The target was a eukaryotic peptidyl-tRNA hydrolase.

Target sequence: MQENTIVQYILINKEILDKKWPLGSIIAQACHACIAVIAENIDDQIVKEYISAEKINNMHKIILKVDDSNELKKLSSVLDKESLKYKIWIEYPENVLSAVAIKPYYKDTVKDYFKKYQLLRKL

Starting nanobody, numbered sequentially rather than by an antibody scheme: QLQLVESGGGLVQAGGSLRLSCTASGSADLMGWFRQGPGKEREFVAVIRLRFGNTYYVDSVKGRFTISRDNAKNTLYLQMNSLKSEDTAVYYCAAYGTSGEFKEYWGKGTRVTVSS

Backbone model:
């Protein structure tokens, strides 16, 4: 039996990186989206496992970047079509889609949807 | 489908006040006001996150405009005080769903004209 890693994908809109938002503000966007999608899906079995006492120290996340708001919206359409749960964060007053967080899933079931996006390696 | 209906626009003297209303046919995660002045792009004015009541304003209206909601009626208000000629615009109510399916909903707009 092969163990599957539960992972949470988070994508940061490159717009806030290019505009050189303060580092804390950028990190907060990911936190907002991440917590919101967990809270909105708190009864989901995979979410319960991901945040369980047994797994809480192994909450793997993959943080990617998406080129702009149009690409973020295209991703959301794909996620909707595939019935994947996610949360887009809109930051104010800038009115920008700053981040999207996907509900935790087993990595092998979802990784192909995210292969085209680059890892966020530098801020 | 979410419908948004604005009301309360009109002609007002500079320094005066006006209250805009927006009635929603259903629920949303966020509601707010945007405006489009003559020859300008639509710009953000104010938003409220409906679950927790947090509000945000563009700097040019801070201290003069107040966004609020009626708990019973899915009605959003914008109280506009100390109006200036640069506040002249068509004001649009907007609502957003931000989980599951991303959707933007817009009203038809209500015109506010501030005369000097």
């Amino acid at each position: 039996m092969q163990e599957n890693t539960i992972v949470q994908y988070i994508l940061i809109n490159k717009e806030i990186l290019d505009k050189k938002w303060p580092l804390g503000s950028i990190i907060a966007q990911a936190c907002h989206a991440c917590i919101a999608v967990i809270a909105e899906n708190i009864d989901d079995q995979i979410v319960k496992e991901y945040i369980s006492a047994e797994k809480i120290n192994n909450m793997h996340k993959i943080i990617l970047k998406v080129d702009d708001s149009n690409e973020l919206k295209k991703l959301s359409s794909v996620l909707d079509k595939e019935s994947l749960k996610y949360k887009i964060w809109i930051e104010y007053p800038e009115n920008v889609l700053s981040a999207v967080a996907i509900k935790p899933y087993y990595k092998d079931t979802v990784k192909d949807y995210f292969k085209k996006y680059q890892l966020l390696r530098k801020l | 489908q979410l419908q948004l209906v604005e009301s309360g626009g009109g002609l007002v003297q500079a320094g005066g006040s006006l209250r805009l209303s927006c009635t929603a046919s259903g629920s949303a995660d966020l509601m707010g006001w945007f405006r489009q002045g003559p020859g300008k792009e639509r710009e953000f004015v104010a938003v409220i996150r409906l679950r927790f009541g947090n509000t945000y304003y563009v700097d040019s209206v801070k201290g003069r405009f107040t966004i609020s909601r009626d708990n019973a009626k899915n009605t959003l208000y914008l109280q506009m005080n100390s109006l200036k000629s640069e506040d002249t615009a068509v004001y649009y109510c907007a609502a957003y769903g931000t989980s599951g399916e991303f959707k933007e909903y817009w009203g038809k707009g209500t015109r506010v004209t501030v005369s000097s």

All structures and changes in binding described here were predicted, not measured.

## Trial 1: positions 100 and 102

In the binder, glycine 100 was mutated to proline and phenylalanine 102 to methionine. Neither had known contacts, because the starting design could not be placed reliably on the target. The variant ranked lower and was dropped. Its placement was also uncertain, leaving no structural explanation.

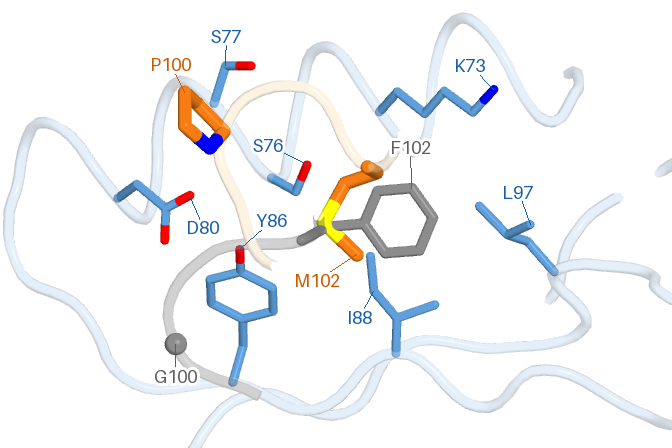
Glycine 100 to proline and phenylalanine 102 to methionine, with old side chains gray, new ones orange, and target residues including Tyr86 and Ile88 blue. Throughout, dashed lines are the polar contacts of just the one model drawn; the text follows the consensus of the predictions, so the two can differ.

## Trial 2: positions 47, 98 and 99

Again from the starting design, valine 47 went to leucine, threonine 98 to tryptophan and serine 99 to tryptophan. This combination ranked worse. The two bulky rings brought no dependable pose, so the cause remained unclear.

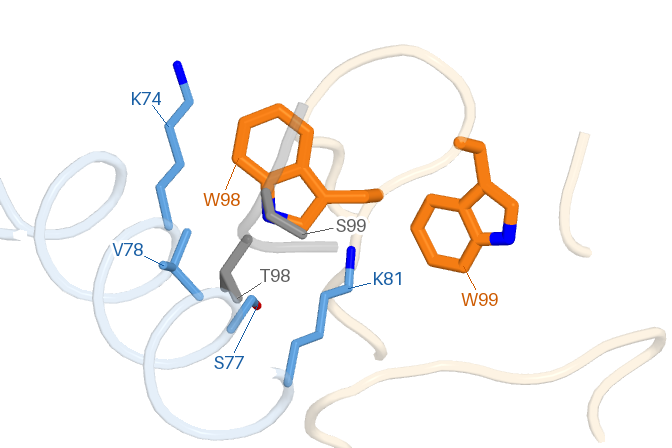
Threonine 98 and serine 99 to tryptophan near target Lys74 and Lys81, with the old binder laid onto the new pose.

## Trial 3: position 30

A single mutation, leucine 30 to phenylalanine, was tried next. It ranked lower, with no trustworthy contacts to interpret. The starting design remained the parent, the best design so far and the basis for the next trial.

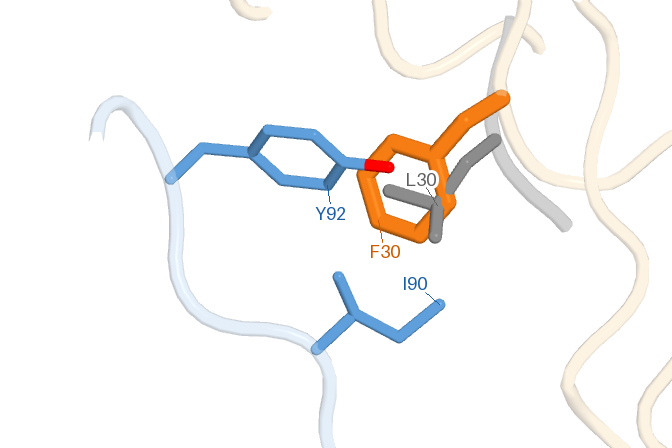
Leucine 30 to phenylalanine near target Ile90 and Tyr92.

## Trial 4: position 101

Glutamate 101, whose contacts were unknown, was mutated to asparagine. The variant ranked higher and became the parent. It had a credible pose, in which Asn101 brushed target Asp80 and Tyr86. Removing a negative charge near that aspartate probably relieved repulsion, which would explain why so light a contact mattered.

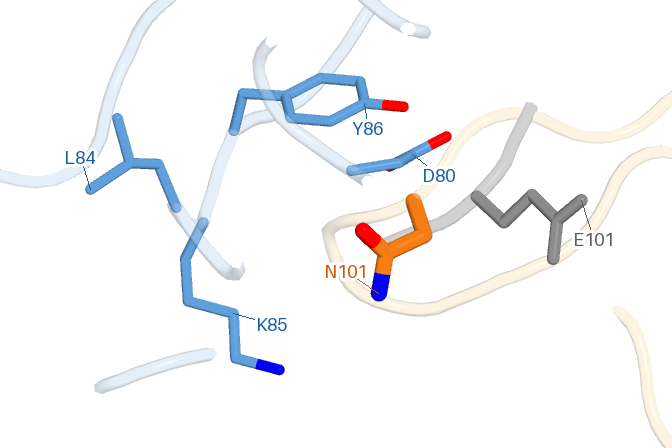
Glutamate 101 to asparagine beside target Asp80 and Tyr86.

## Trial 5: positions 96, 101 and 102

This trial combined tyrosine 96 to phenylalanine, asparagine 101 to tyrosine and phenylalanine 102 to tyrosine. In the parent, Tyr96 rested on target Ile90, Asn101 lay by target Asp80, and Phe102 nestled against target Lys73, Tyr86, Ile88 and Leu97. The result ranked worse and lost its defined pose. An added hydroxyl at 102 may have suited that largely nonpolar patch poorly, but the mutations could not be separated.

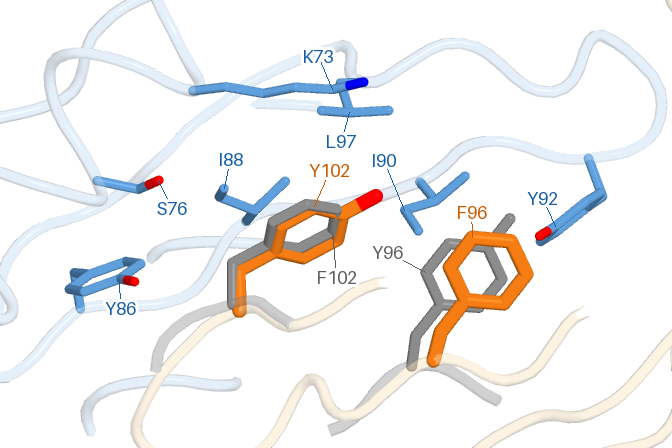
Tyrosine 96 to phenylalanine and phenylalanine 102 to tyrosine, with target Tyr86, Ile88 and Ile90.

## Trial 6: positions 30, 101 and 102

Leucine 30, which lay against target Tyr92, went to tyrosine, while asparagine 101 and phenylalanine 102, both beside target Tyr86, went to histidine. Ranking far lower, the variant was discarded. It could not be docked with confidence. Histidine is smaller and more polar than phenylalanine and perhaps packed less well at 102, though any of the mutations could have contributed.

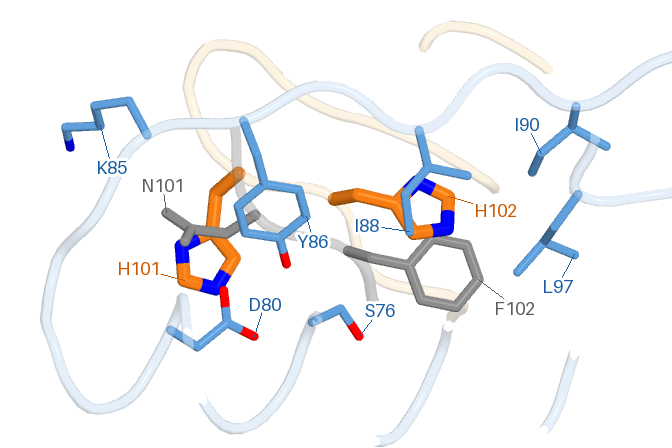
Asparagine 101 and phenylalanine 102 to histidine, with target Asp80, Tyr86 and Ile88.

## Trial 7: position 51

Arginine 51, which only grazed target Glu40, was mutated to glutamine. The design ranked worse, and its pose became uncertain. A lost attraction between opposite charges was possible, but so faint a contact explained little.

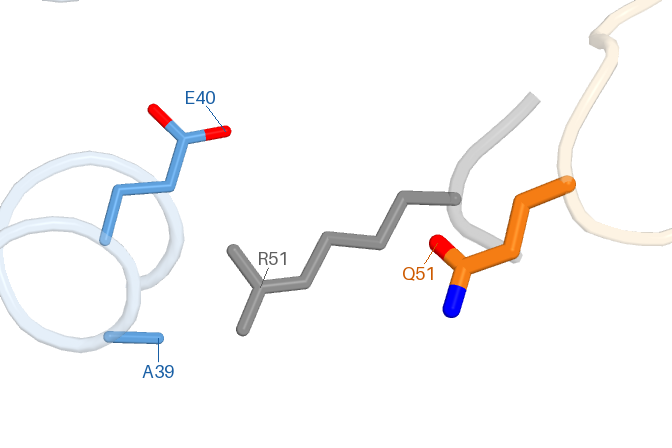
Arginine 51 to glutamine near target Ala39 and Glu40.

## Trial 8: positions 96 and 100

Tyrosine 96 to phenylalanine was paired with glycine 100 to serine. Tyr96 had touched target Ile90, and Gly100 had shared a backbone hydrogen bond with target Tyr86. The pair ranked better and was carried forward.

Phe96 still met Ile90. Ser100 kept the backbone bond, added a side-chain hydrogen bond to the backbone of target Tyr86, and leaned on that residue and neighboring Lys85. These additions plausibly helped, although serine was never tested alone.

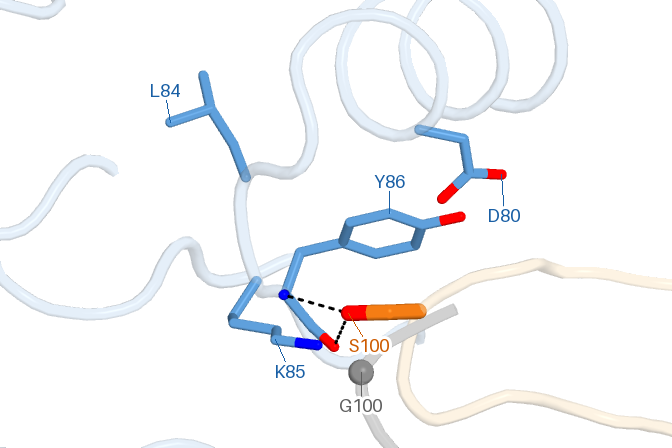
Glycine 100 to serine beside target Lys85 and Tyr86.

## Trial 9: positions 101 and 102

The mutations were asparagine 101 to glycine and phenylalanine 102 to serine. The Asn101 backbone had hydrogen-bonded to target Asp80 and Tyr86, while Phe102 covered the patch around target Ile88. This variant ranked far worse and had no reliable pose. Losing the ring probably left the patch uncovered, and glycine may also have loosened the loop.

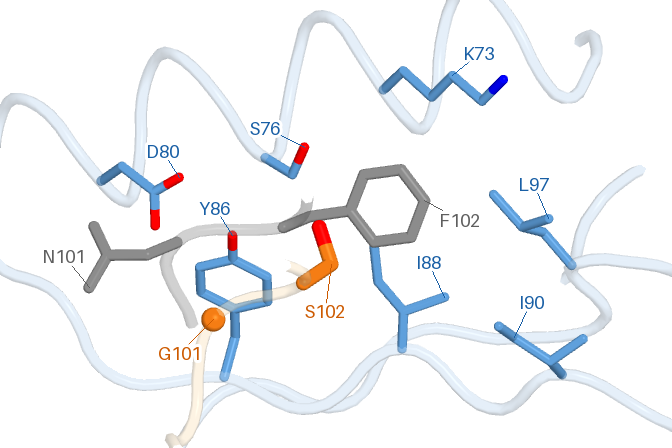
Asparagine 101 to glycine and phenylalanine 102 to serine, with target Asp80, Tyr86 and Ile88.

## Trial 10: position 97

Glycine 97, which had no consistent contact with the target, was mutated to arginine. The design ranked higher and became the parent. Arg97 found no lasting partner on the target either, so the contacts did not explain the gain.

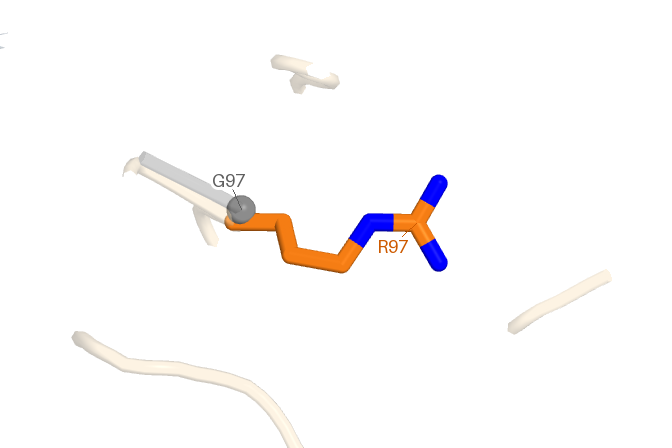
Glycine 97 to arginine, with no target residue close enough to draw.

## Trial 11: positions 47 and 98

Valine 47 went to threonine and threonine 98 to isoleucine. Val47 had packed against target Tyr92. Thr98 had hydrogen-bonded to target Lys87, paired its backbone with target Ile88 and touched target Ile90. The variant ranked far lower, with no clear placement. One mutation put a hydroxyl into a packing contact and the other removed one from a polar contact, so either could have hurt.

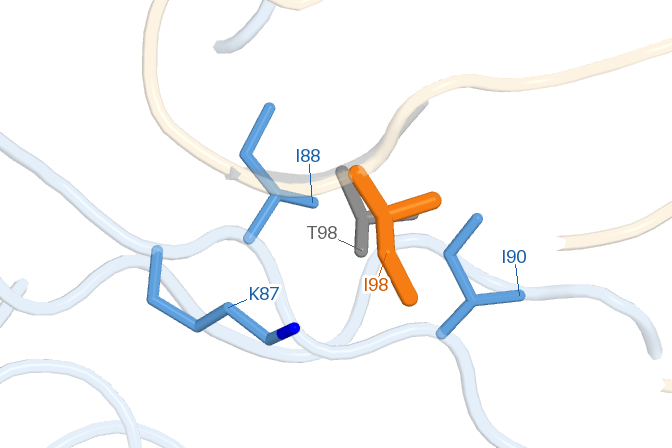
Threonine 98 to isoleucine, with target Lys87, Ile88 and Ile90.

## Trial 12: positions 102 and 104

Phenylalanine 102 to threonine came with glutamate 104 to glutamine. Both old residues had engaged target Lys73, the first by packing and the second through a salt bridge. Together the mutations ranked far worse, and no convincing pose emerged. Lysine offers both a hydrocarbon stem and a charged tip, and the binder may have lost its fit to each.

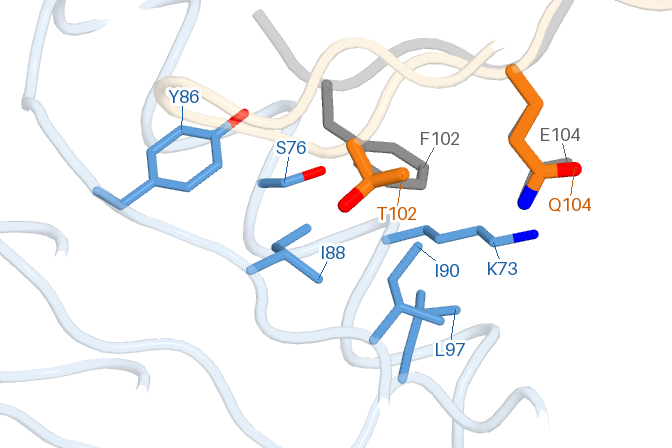
Phenylalanine 102 to threonine and glutamate 104 to glutamine, laid onto the parent's pose near target Lys73 and Ile88.

## Trial 13: position 98

Threonine 98 to isoleucine was now tried alone, at the contact with target Lys87, Ile88 and Ile90. It ranked far lower than the parent.

Ile98 kept the backbone pairing and packed against the target, but the hydrogen bond to Lys87 disappeared, as did the contact between binder Phe96 and target Ile90. Threonine and isoleucine both branch near the backbone and suit extended strands, so the likely cause was the missing hydroxyl, the extra bulk, or both.

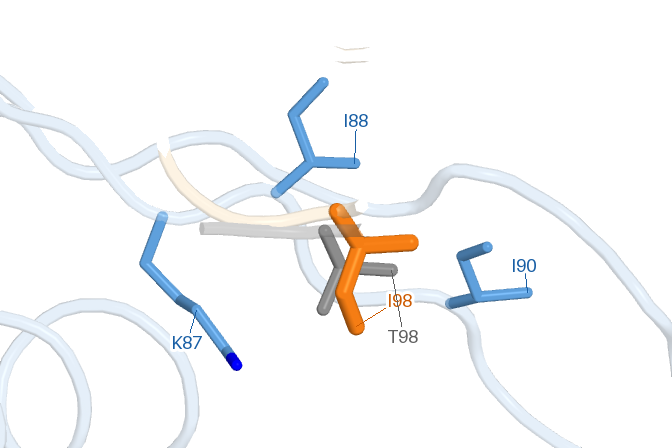
Threonine 98 to isoleucine beside target Lys87, Ile88 and Ile90.

## Trial 14: positions 98, 100 and 102

Threonine 98 went to serine, serine 100 to aspartate and phenylalanine 102 to isoleucine. The old residues had lined the target segment from Lys85 to Ile90. The design ranked far worse and could not be positioned reliably. Keeping a hydroxyl at 98 was not enough in this combination. Aspartate cannot donate serine's side-chain hydrogen bond, and isoleucine lacks a flat ring, so several causes were plausible.

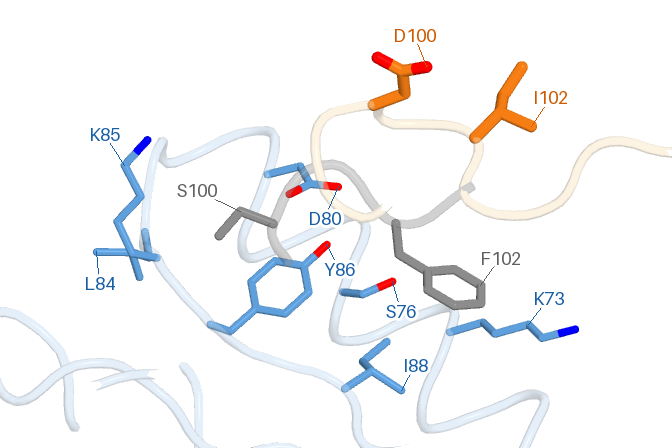
Serine 100 to aspartate and phenylalanine 102 to isoleucine, laid onto the parent's pose near target Asp80, Tyr86 and Ile88.

## Trial 15: position 96

Phenylalanine 96, resting on target Ile90, was mutated to lysine. This alone ranked far lower and left the pose unresolved. Tyrosine and phenylalanine had both made that contact, suggesting that a flexible, charged side chain was a poor substitute for a ring against a hydrophobic surface.

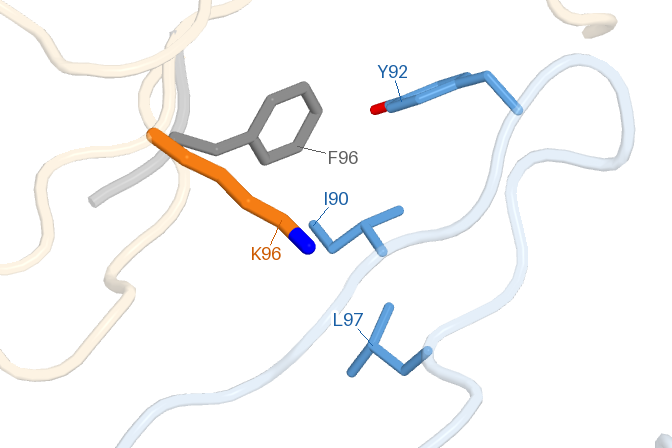
Phenylalanine 96 to lysine, laid onto the parent's pose near target Ile90, Tyr92 and Leu97.

## Trial 16: positions 96, 99 and 101

Phenylalanine 96 returned to tyrosine, alongside serine 99 to threonine and asparagine 101 to tyrosine. Phe96 had touched target Ile90, Ser99 had hydrogen-bonded to target Glu40 and Lys87, and the Asn101 backbone to target Asp80 and Tyr86. The set ranked worse.

Both tyrosines preserved the old contacts, and Tyr101 also lay against Asp80. Thr99, however, only skimmed its neighbors. Its lost hydrogen bonds were a possible cause, though not an isolated one.

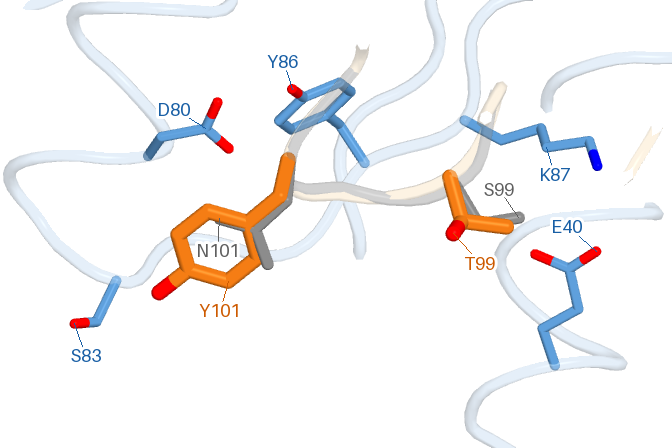
Serine 99 to threonine and asparagine 101 to tyrosine, with target Glu40, Asp80 and Lys87.

## Trial 17: positions 98, 99 and 101

The mutations were threonine 98 to valine, serine 99 to threonine and asparagine 101 to aspartate. Between them, the old residues had hydrogen-bonded to target Glu40, Asp80, Tyr86 and Lys87. The variant ranked far lower, so the parent stayed.

Here Thr99 kept its hydrogen bonds. Val98 lost the bond to Lys87, Asp101 put a negative charge near target Asp80, and binder Leu30 lost contact with target Ile90. The missing hydroxyl and the repulsion were likely contributors, echoing trials 13 and 4.

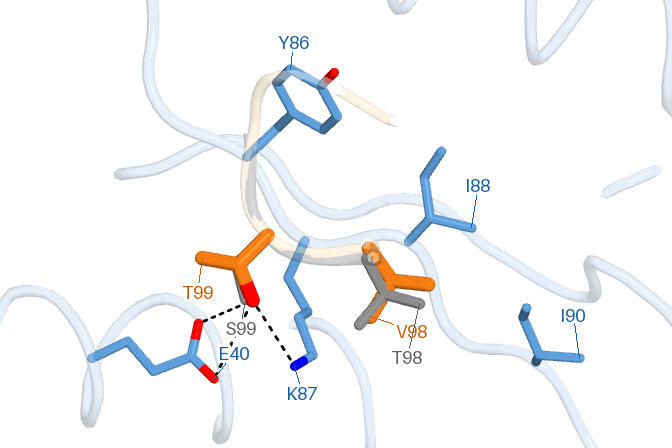
Threonine 98 to valine and serine 99 to threonine, with target Glu40, Lys87 and Ile90.

## Trial 18: positions 30, 51 and 56

Leucine 30 went to glutamate, arginine 51 to phenylalanine and tyrosine 56 to valine. Leu30 had touched target Ile90 and Tyr92, Tyr56 had also met Tyr92, and Arg51 had no stable contact in this parent. The combination ranked higher and was kept.

Glu30 hydrogen-bonded to Tyr92, which Val56 scarcely reached, and Phe51 settled against target Ala39 and Glu40. Binder Phe52 gained contacts with target Ala36 and Ala39, and binder Arg49 with Tyr92. In exchange, binder Phe44 left target Asn95, and Ser100 lost its packing against target Lys85 and its backbone pairing with target Tyr86. Alanines leave room for rings to lie against a helix, so the new packing may have outweighed these losses, but no single mutation could be credited.

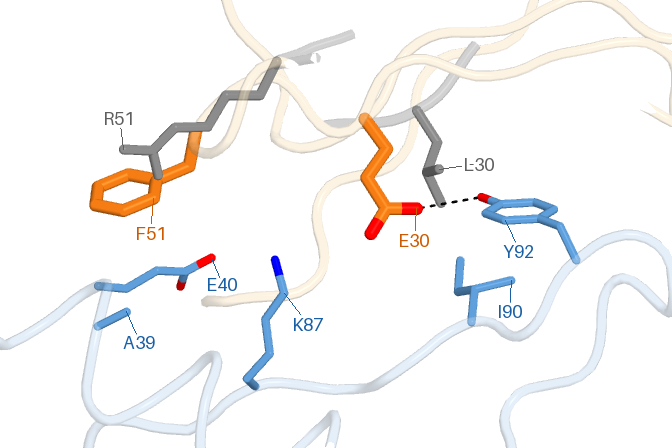
Leucine 30 to glutamate and arginine 51 to phenylalanine, with target Ala39, Glu40 and Tyr92.

## The resulting design

Trial 18 gave the best design overall, which ranked far higher than the start and had a confidently predicted interface. Its new residues were Glu30, Phe51, Val56, Phe96, Arg97, Ser100 and Asn101.

Final sequence: QLQLVESGGGLVQAGGSLRLSCTASGSADEMGWFRQGPGKEREFVAVIRLFFGNTVYVDSVKGRFTISRDNAKNTLYLQMNSLKSEDTAVYYCAAFRTSSNFKEYWGKGTRVTVSS

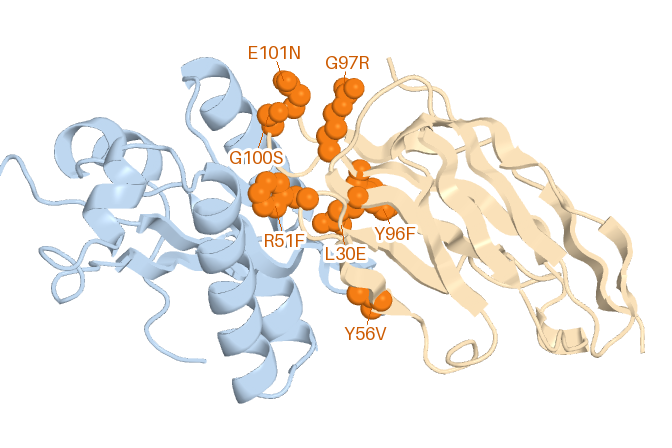
The whole final complex, with the target pale blue, the binder pale orange and side chains that differ from the start as orange spheres.

## What this target wanted

The predictions favored a binder loop running along the target strand from Tyr86 to Ile90. The clearest preferences were threonine at 98, pairing with the backbone of target Ile88 while hydrogen-bonding to target Lys87, an aromatic ring at 96 against target Ile90, and neutral asparagine at 101 beside target Asp80. Arginine was favored over glycine at 97 for no evident reason.

Support for the other positions came from combined mutations and was less certain. The better designs had serines at 99 and 100, phenylalanine at 102 against target Lys73, Ile88 and Leu97, and glutamate at 104. The best also laid Phe51 and Phe52 on the target helix around Ala39, and surrounded target Tyr92 with a hydrogen bond from Glu30 and packing from Phe44, Val47 and Arg49.

The predictions argued against an acidic residue at 101, lysine at 96, a purely hydrophobic side chain at 98, and every tested combination that replaced Phe102.